Interviewer: How does a nanobody grip a small nonpolar patch flanked by acidic and basic side chains? That is the problem posed by this site on a DUF1330 domain-containing protein from Actinomycetes.

The target sequence is: MTGYAIAHLTDVRIGPEVLEYITRIESTFEPFGGRWVVHGQAHDVLEGELLGDLVIIGFPSADLAHEWYASPAYREILPLRTAHSRATTVVVAGVPEGYRAQQTADKLT

The starting nanobody is: EVQLVESGGGLVQTGDSLRLSCAASGSDVDLYWVAWFRQAPGKQRELVARVESGEPDMYADFAKVRFTISRDTAKQTVYLQMSSLRPEDTAVYYCAVTDTQTLYWGQGTQVTVSS

Backbone model:
């Protein structure tokens, strides 16, 4: 099972601080095993609405994603992004190894 | 359940070397991601060094020259070799390992470096 840090960003104002954040963020998450999964690639809306950008960073575990987000290295650069965007940011755990949807259906019944 | 036990800390003098060990037990945990952290009094916990399978080892700037992390997966043990120790290295040192769900922490070992 992996962990994911997911952000939905809107109202991003590109400027010197956002560019600095973009150039520095990798060095903050790589020690924690972080890897890009999605970094604002264009998305096709199939149902509903989703304006803005999606960002997904994968980690070996959700706990490592939390440790990264709380790290001094990341906290140092975080304002460079938050000053110039709106974001909803979450950490979620991936499913366990061997997971099948029937396991969830069983719990719900 | 994973248990981690650090050892090898103690009181040393500036310039000394020290080797920390972290034994993992009771575990099916693959040591594919392992790290040492430290926390000085009144400070936030900070990463010291990390080993990840298939990746170069990573070190915090303060550790890059003076510290070496290693692991022995057959023994389920993680090491931190520290050299040229300074008073600023005084902290509780924690090892950490992850499985695919959880980050496990040891209880820590105190390193105190006197001038």
């Amino acid at each position: 099972m992996t962990g994911y840090a997911i952000a939905h960003l809107t109202d991003v104002r590109i400027g010197p601080e956002v560019l600095e954040y973009i150039t520095r963020i990798e060095s903050t998450f790589e020690p924690f095993g972080g890897r890009w999964v999605v970094h604002g690639q264009a998305h096709d809306v199939l149902e509903g609405e989703l304006l803005g950008d999606l960002v997904i960073i994968g980690f070996p575990s959700a706990d490592l994603a939390h440790e990264w987000y709380a790290s001094p290295a990341y906290r140092e650069i975080l304002p460079l992004r938050t000053a110039h965007s709106r974001a909803t940011t979450v950490v979620v755990a991936g499913v366990p190894e061997g997971y099948r949807a029937q396991q969830t259906a069983d719990k719900l019944t | 359940e994973v248990q981690l036990v650090e050892s090898g800390g103690g009181l040393v003098q500036t310039g000394d070397s020290l080797r920390l060990s972290c034994a993992a037990s009771g575990s099916d945990v693959d040591l594919y991601w392992v790290a040492w952290f430290r926390q000085a009094p009144g400070k936030q916990r900070e990463l010291v060094a990390r080993v990840e399978s298939g990746e170069p080892d990573m070190y915090a700037d303060f550790a890059k020259v003076r510290f070496t992390i290693s692991r022995d997966t057959a023994k389920q043990t993680v090491y931190l070799q520290m050299s040229s120790l300074r008073p600023e290295d005084t902290a509780v040192y924690y090892c950490a390992v992850t499985d695919t769900q959880t980050l496990y922490w040891g209880q820590g070992t105190q390193v105190t470096v006197s001038s």

Designer: It has to cover the patch without stranding charges away from water. All structures and binding effects here are predicted, and none of these binders has been made or tested. Numbering is sequential along each chain, not by an antibody scheme. Each mutant is compared with the parent sequence, the best binder so far.

Interviewer: What happens with serine in place of the binder's Asp99 and leucine in place of Thr102?

Designer: These CDR3 residues only graze the target around its Ser61. The predicted effect is negative. Neither replacement makes a lasting contact, and binder Thr98 loses its hydrogen bond to target Ser61, so the originals may help shape the loop.

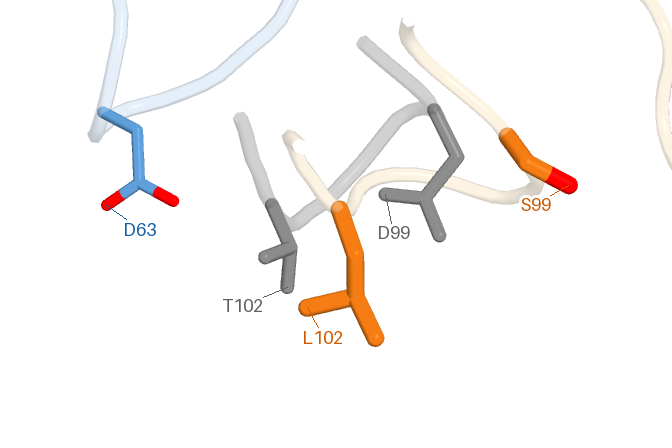
Serine in place of Asp99 and leucine in place of Thr102, with old side chains gray, new ones orange and target Asp63 blue. Each close-up shows one of several predicted models, with close polar atoms joined by dashes; some don't hold up in repeat predictions, and the text doesn't count them.

Interviewer: And methionine in place of Val34?

Designer: This CDR1 valine has no stable contact with the target. Predicted affinity is far lower, and no reliable binding pose emerges. Contacts don't explain this, though a longer side chain might disturb the nanobody's core.

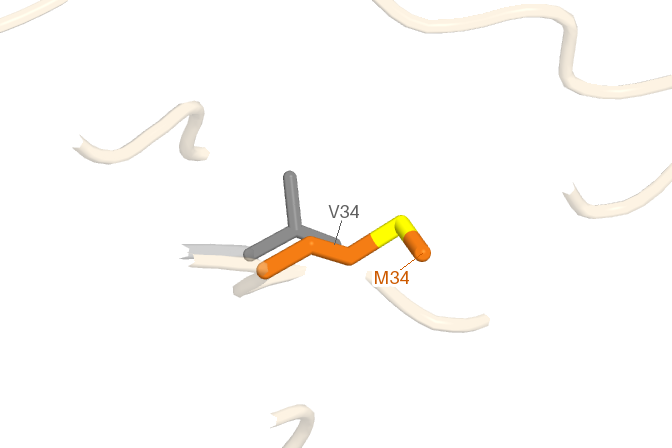
Methionine in place of Val34, with no target residue near enough to show.

Interviewer: What about aspartate in place of Glu52, phenylalanine in place of Met58 and asparagine in place of Leu103?

Designer: In CDR2, Glu52 forms a salt bridge with target Arg35, and Met58 rests on target Glu30 and Pro31. In CDR3, Leu103 lies against the target helix at Asp63, Leu64 and Glu67. The calculation strongly disfavors this mutant and cannot place it convincingly. Losing leucine's nonpolar surface is one possible cause.

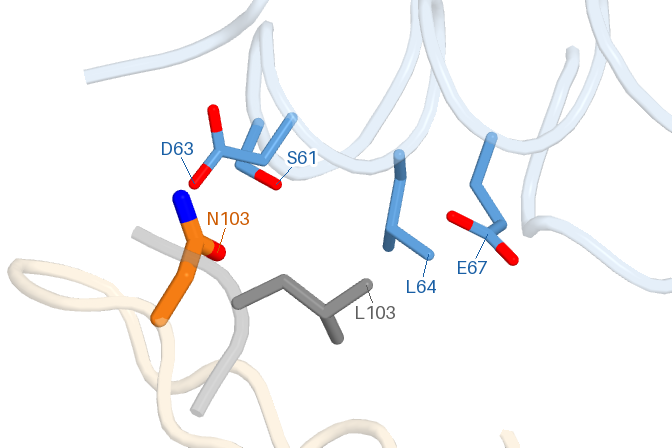
Asparagine in place of Leu103, overlaid on the parent pose beside target Asp63, Leu64 and Glu67.

Interviewer: Suppose we have glutamine in place of Tyr32, threonine in place of Arg50 and leucine in place of Gln101?

Designer: Tyr32 touches target Pro60, Arg50 hydrogen-bonds to the target backbone at Glu30 and Pro31, and Gln101 skims the surface. Predicted affinity is about the same, so the parent sequence stays. Threonine keeps the bond to Pro31, and binder Leu47 gains contact with target Phe32, perhaps offsetting what is lost.

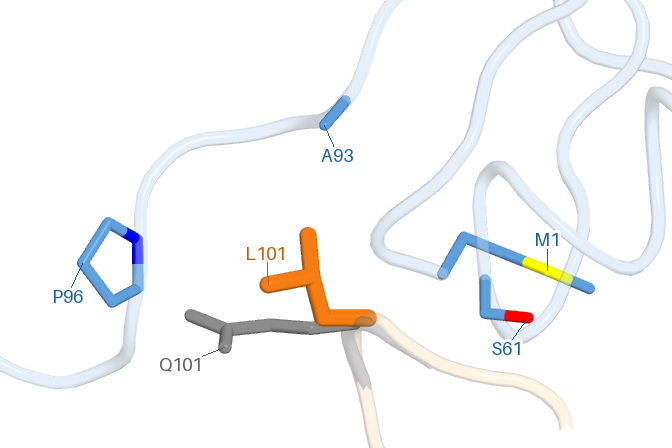
Leucine in place of Gln101, near target Ser61 and Pro96.

Interviewer: How about glutamate in place of Tyr32, methionine in place of Glu52 and aspartate in place of Gln101?

Designer: These replace the ring on target Pro60, a salt bridge to target Arg35 and a glancing CDR3 contact. The predicted effect is positive, and all three carry forward. Met52 settles on target Gly33 and binder Leu47 reaches target Phe32, while the new acids touch little. Methionine may suit the exposed backbone at glycine, but no mutation can be credited alone.

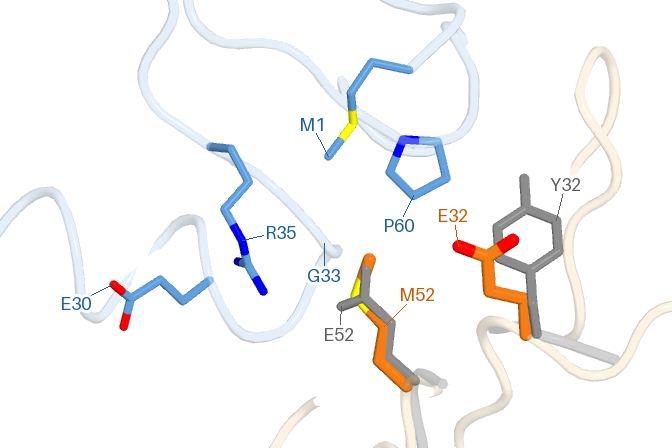
Methionine in place of Glu52 and glutamate in place of Tyr32, with target Gly33, Arg35 and Pro60.

Interviewer: What does tryptophan in place of Glu55 do?

Designer: This CDR2 glutamate makes the remaining salt bridge to target Arg35. The mutation is predicted to impair binding severely. Tryptophan leans on the arginine, and binder Leu47 loses target Phe32. In this parent sequence, the ring apparently cannot make up for the charge pair.

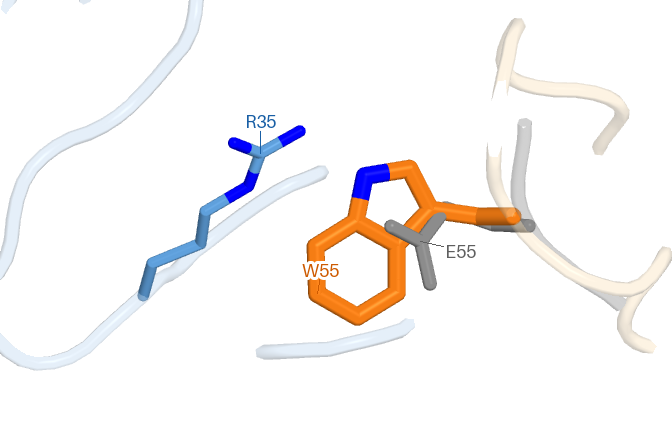
Tryptophan in place of Glu55, beside target Arg35.

Interviewer: And phenylalanine in place of Trp33?

Designer: From CDR1, Trp33 covers target Phe32 and Leu64 and hydrogen-bonds to the backbone of target Pro31. Predicted affinity is lower. Phenylalanine keeps the nonpolar contacts but has no side-chain donor, and binder Thr98 and Thr100 also lose their hydrogen bonds to the target. Those losses seem to go uncompensated here.

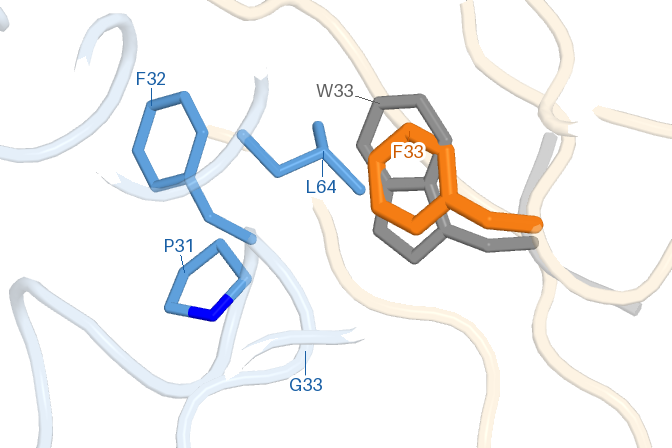
Phenylalanine in place of Trp33, with target Pro31, Phe32 and Leu64.

Interviewer: What about proline in place of Thr100?

Designer: This CDR3 threonine touches target Thr2 and makes a backbone hydrogen bond to it. The predicted effect is neutral, and threonine stays. Proline preserves both interactions, suggesting that the hydroxyl matters little.

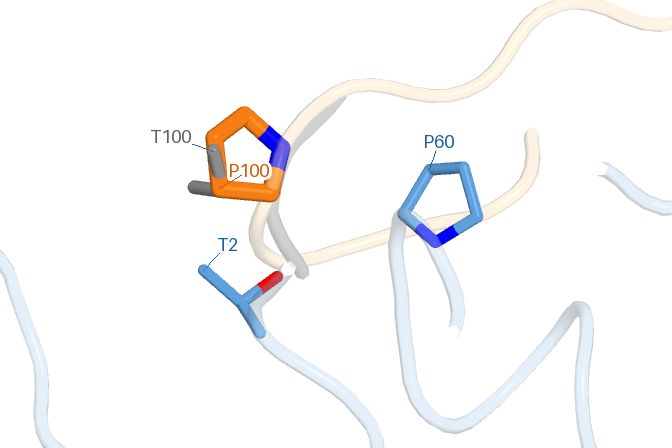
Proline in place of Thr100, near target Thr2 and Pro60.

Interviewer: What if phenylalanine in place of Trp33 comes with leucine in place of Thr98?

Designer: Both original residues touch target Leu64, and Thr98 also hydrogen-bonds to target Ser61. The pair is predicted to improve binding and joins the parent sequence. Phe33 covers target Phe32 and Leu64, while Leu98 meets target Pro60. Since phenylalanine alone is disfavored in the same background, leucine makes the difference, plausibly by burying nonpolar surface against the proline ring.

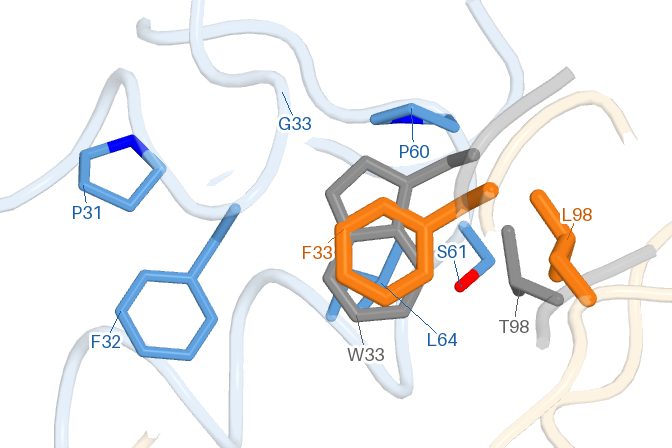
Phenylalanine in place of Trp33 and leucine in place of Thr98, with target Phe32, Pro60 and Leu64.

Interviewer: How do tryptophan in place of Asp101 and histidine in place of Leu103 fare?

Designer: Asp101 hardly reaches the target, whereas Leu103 sits on target Asp63 and Leu64. The predicted effect is strongly negative, with no dependable pose. Either added bulk at 101 or polarity at 103 could be responsible.

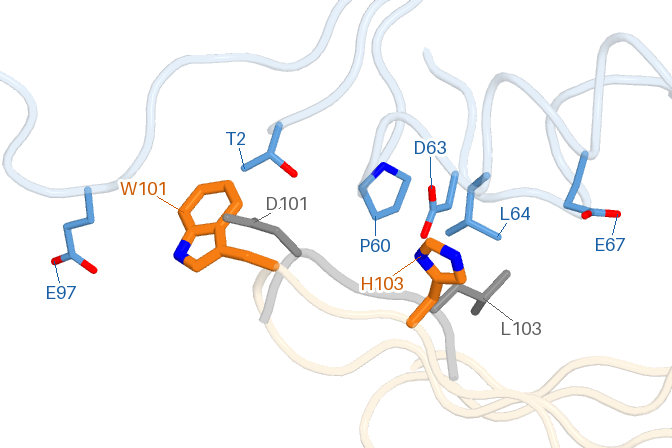
Tryptophan in place of Asp101 and histidine in place of Leu103, overlaid on the parent pose near target Thr2, Asp63 and Leu64.

Interviewer: And tryptophan in place of Met58?

Designer: Methionine lies against target Glu30 and Pro31. Predicted affinity is higher, so tryptophan is kept. It contacts only Pro31, but a broad aromatic face often pairs well with a proline ring, which may explain the gain.

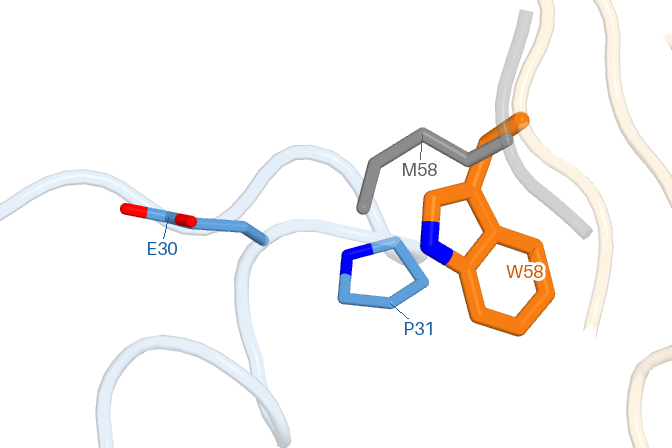
Tryptophan in place of Met58, beside target Glu30 and Pro31.

Interviewer: What follows from isoleucine in place of Arg50 and tyrosine in place of Leu103?

Designer: Arg50 bonds to the target backbone at Glu30 and Pro31, and Leu103 rests on the target helix. This mutant is heavily disfavored by the calculation, which finds no trustworthy arrangement. Isoleucine cannot supply those hydrogen bonds and tyrosine may crowd the helix, but their effects cannot be separated.

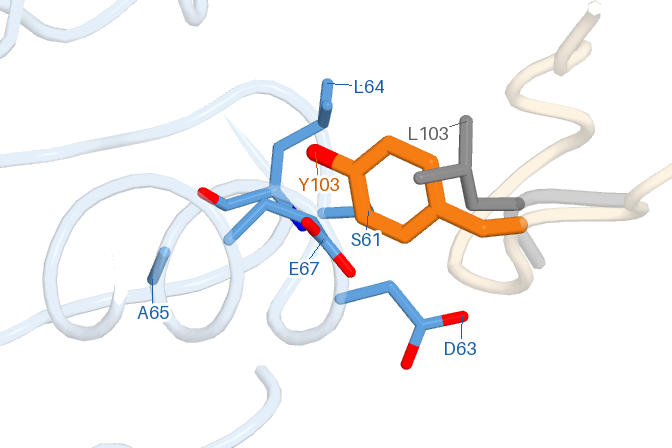
Tyrosine in place of Leu103, overlaid on the parent pose with target Asp63, Leu64 and Glu67.

Interviewer: Consider tyrosine in place of Phe33, phenylalanine in place of Asp101 and serine in place of Thr102.

Designer: Phe33 covers target Phe32 and Leu64, while the other two brush target Asp63. Predicted affinity is lower. Yet Tyr33 regains the hydrogen bond to target Pro31, and Phe101 meets target Thr2 and Pro96, so the contacts leave the decline unexplained.

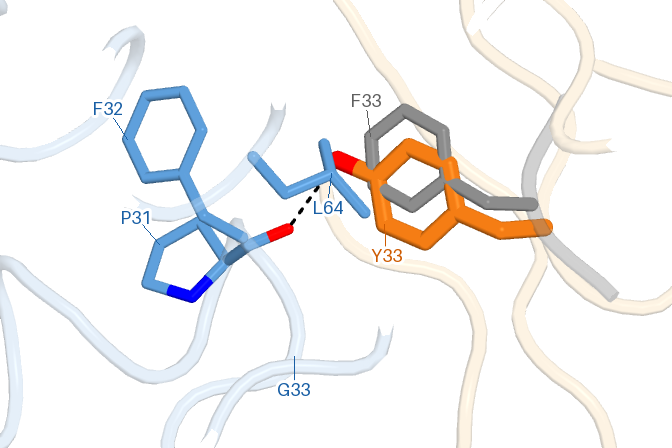
Tyrosine in place of Phe33, with target Pro31, Phe32 and Leu64.

Interviewer: What about tyrosine in place of Arg50, aspartate in place of Glu55 and glutamate in place of Leu98?

Designer: The originals engage the target's loop backbone, its Arg35, and its Pro60 and Ser61, respectively. Together the mutations are predicted to impair binding greatly, leaving the pose uncertain. Aspartate may fall short of the arginine, glutamate may bury a charge against proline, or tyrosine may fit poorly.

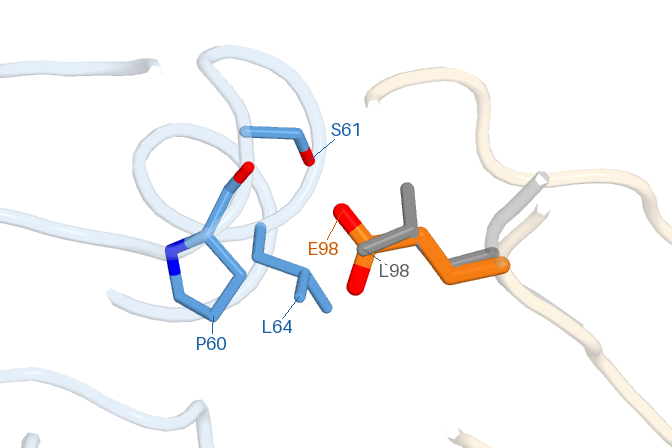
Glutamate in place of Leu98, overlaid on the parent pose near target Pro60, Ser61 and Leu64.

Interviewer: And leucine in place of Met52 with tryptophan in place of Glu55?

Designer: Met52 touches target Gly33, and Glu55 pairs with target Arg35. Predicted affinity is essentially unchanged, and neither mutation is kept. Leucine barely reaches the target, but tryptophan now spreads across target Glu30, Gly33 and Arg35. That wider contact may compensate for the salt bridge, so its earlier penalty seems to depend on the surrounding sequence.

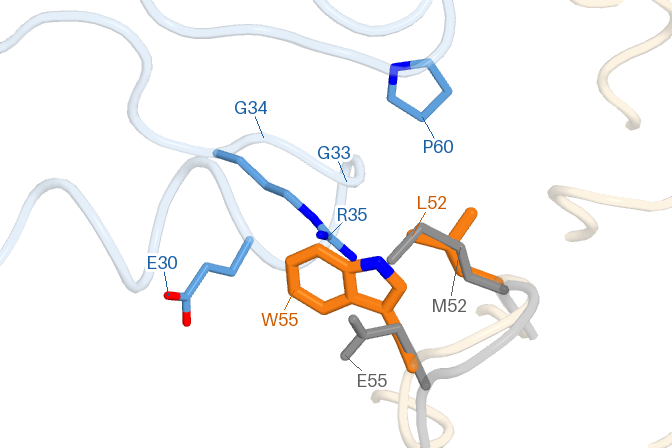
Leucine in place of Met52 and tryptophan in place of Glu55, with target Glu30, Gly33 and Arg35.

Interviewer: What does leucine in place of Met52 do alone?

Designer: Replacing the methionine over target Gly33 makes no appreciable difference to the prediction, and the parent sequence stands. Leucine covers the same glycine, suggesting that either nonpolar side chain serves.

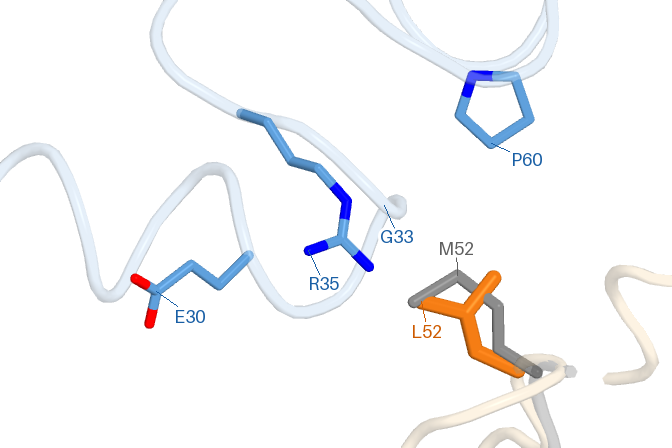
Leucine in place of Met52, near target Gly33 and Arg35.

Interviewer: How about glutamine in place of Glu32, tyrosine in place of Asp101 and valine in place of Thr102?

Designer: In this parent sequence Glu32 rests on target Pro60, and the other two skim target Asp63. The predicted effect is negative. Tyr101 touches target Thr2 and Pro96 and bonds to the backbone of target Glu97, while Gln32 leaves Pro60. That loss, or the removal of two acids, may outweigh the additions.

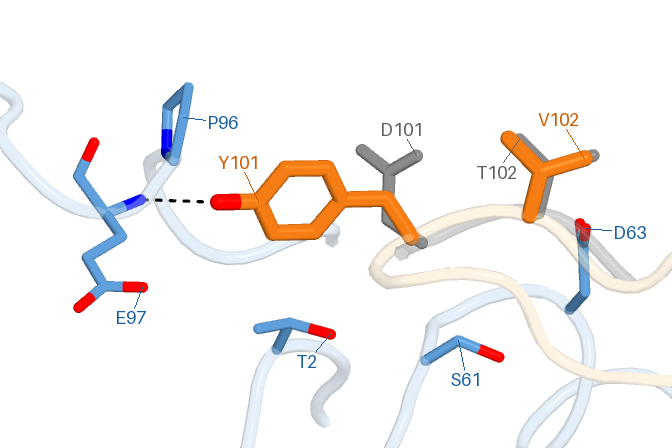
Tyrosine in place of Asp101 and valine in place of Thr102, with target Thr2, Asp63, Pro96 and Glu97.

Interviewer: Which design comes out best overall?

Designer: The one carrying Glu32, Phe33, Met52, Trp58, Leu98 and Asp101. Its predicted affinity is far higher than the starting nanobody's, and its interface is modelled with confidence.

Its sequence is: EVQLVESGGGLVQTGDSLRLSCAASGSDVDLEFVAWFRQAPGKQRELVARVMSGEPDWYADFAKVRFTISRDTAKQTVYLQMSSLRPEDTAVYYCAVLDTDTLYWGQGTQVTVSS

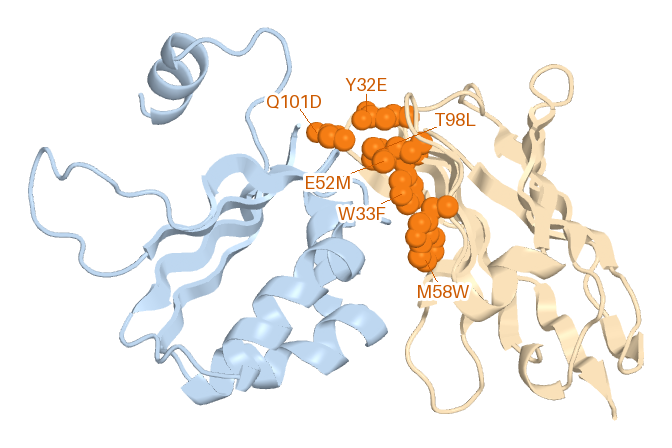
The whole complex, with the target pale blue, the binder pale orange and side chains that differ from the start as orange spheres.

Interviewer: So what does this target want from a binder?

Designer: The predictions favor nonpolar cover for its central patch: tryptophan at 58 on target Pro31, methionine or leucine at 52 on target Gly33, and phenylalanine at 33 on target Phe32 and Leu64, provided leucine at 98 accompanies it against target Pro60. The binder's framework adds Phe37 and Leu47.

Around that patch, binder Arg50 donates hydrogen bonds to the target backbone, while binder Glu55 and Arg45 pair with target Arg35 and Glu67, respectively. Threonine at 50 and tryptophan at 55 are each tolerated in one combination.

The predictions also favor keeping binder Val34 and Leu103, although the evidence at 103 comes only from combined mutations. They argue against aromatic residues at 101 with the same caveat: every mutant carrying one is disfavored, even when the ring adds contacts.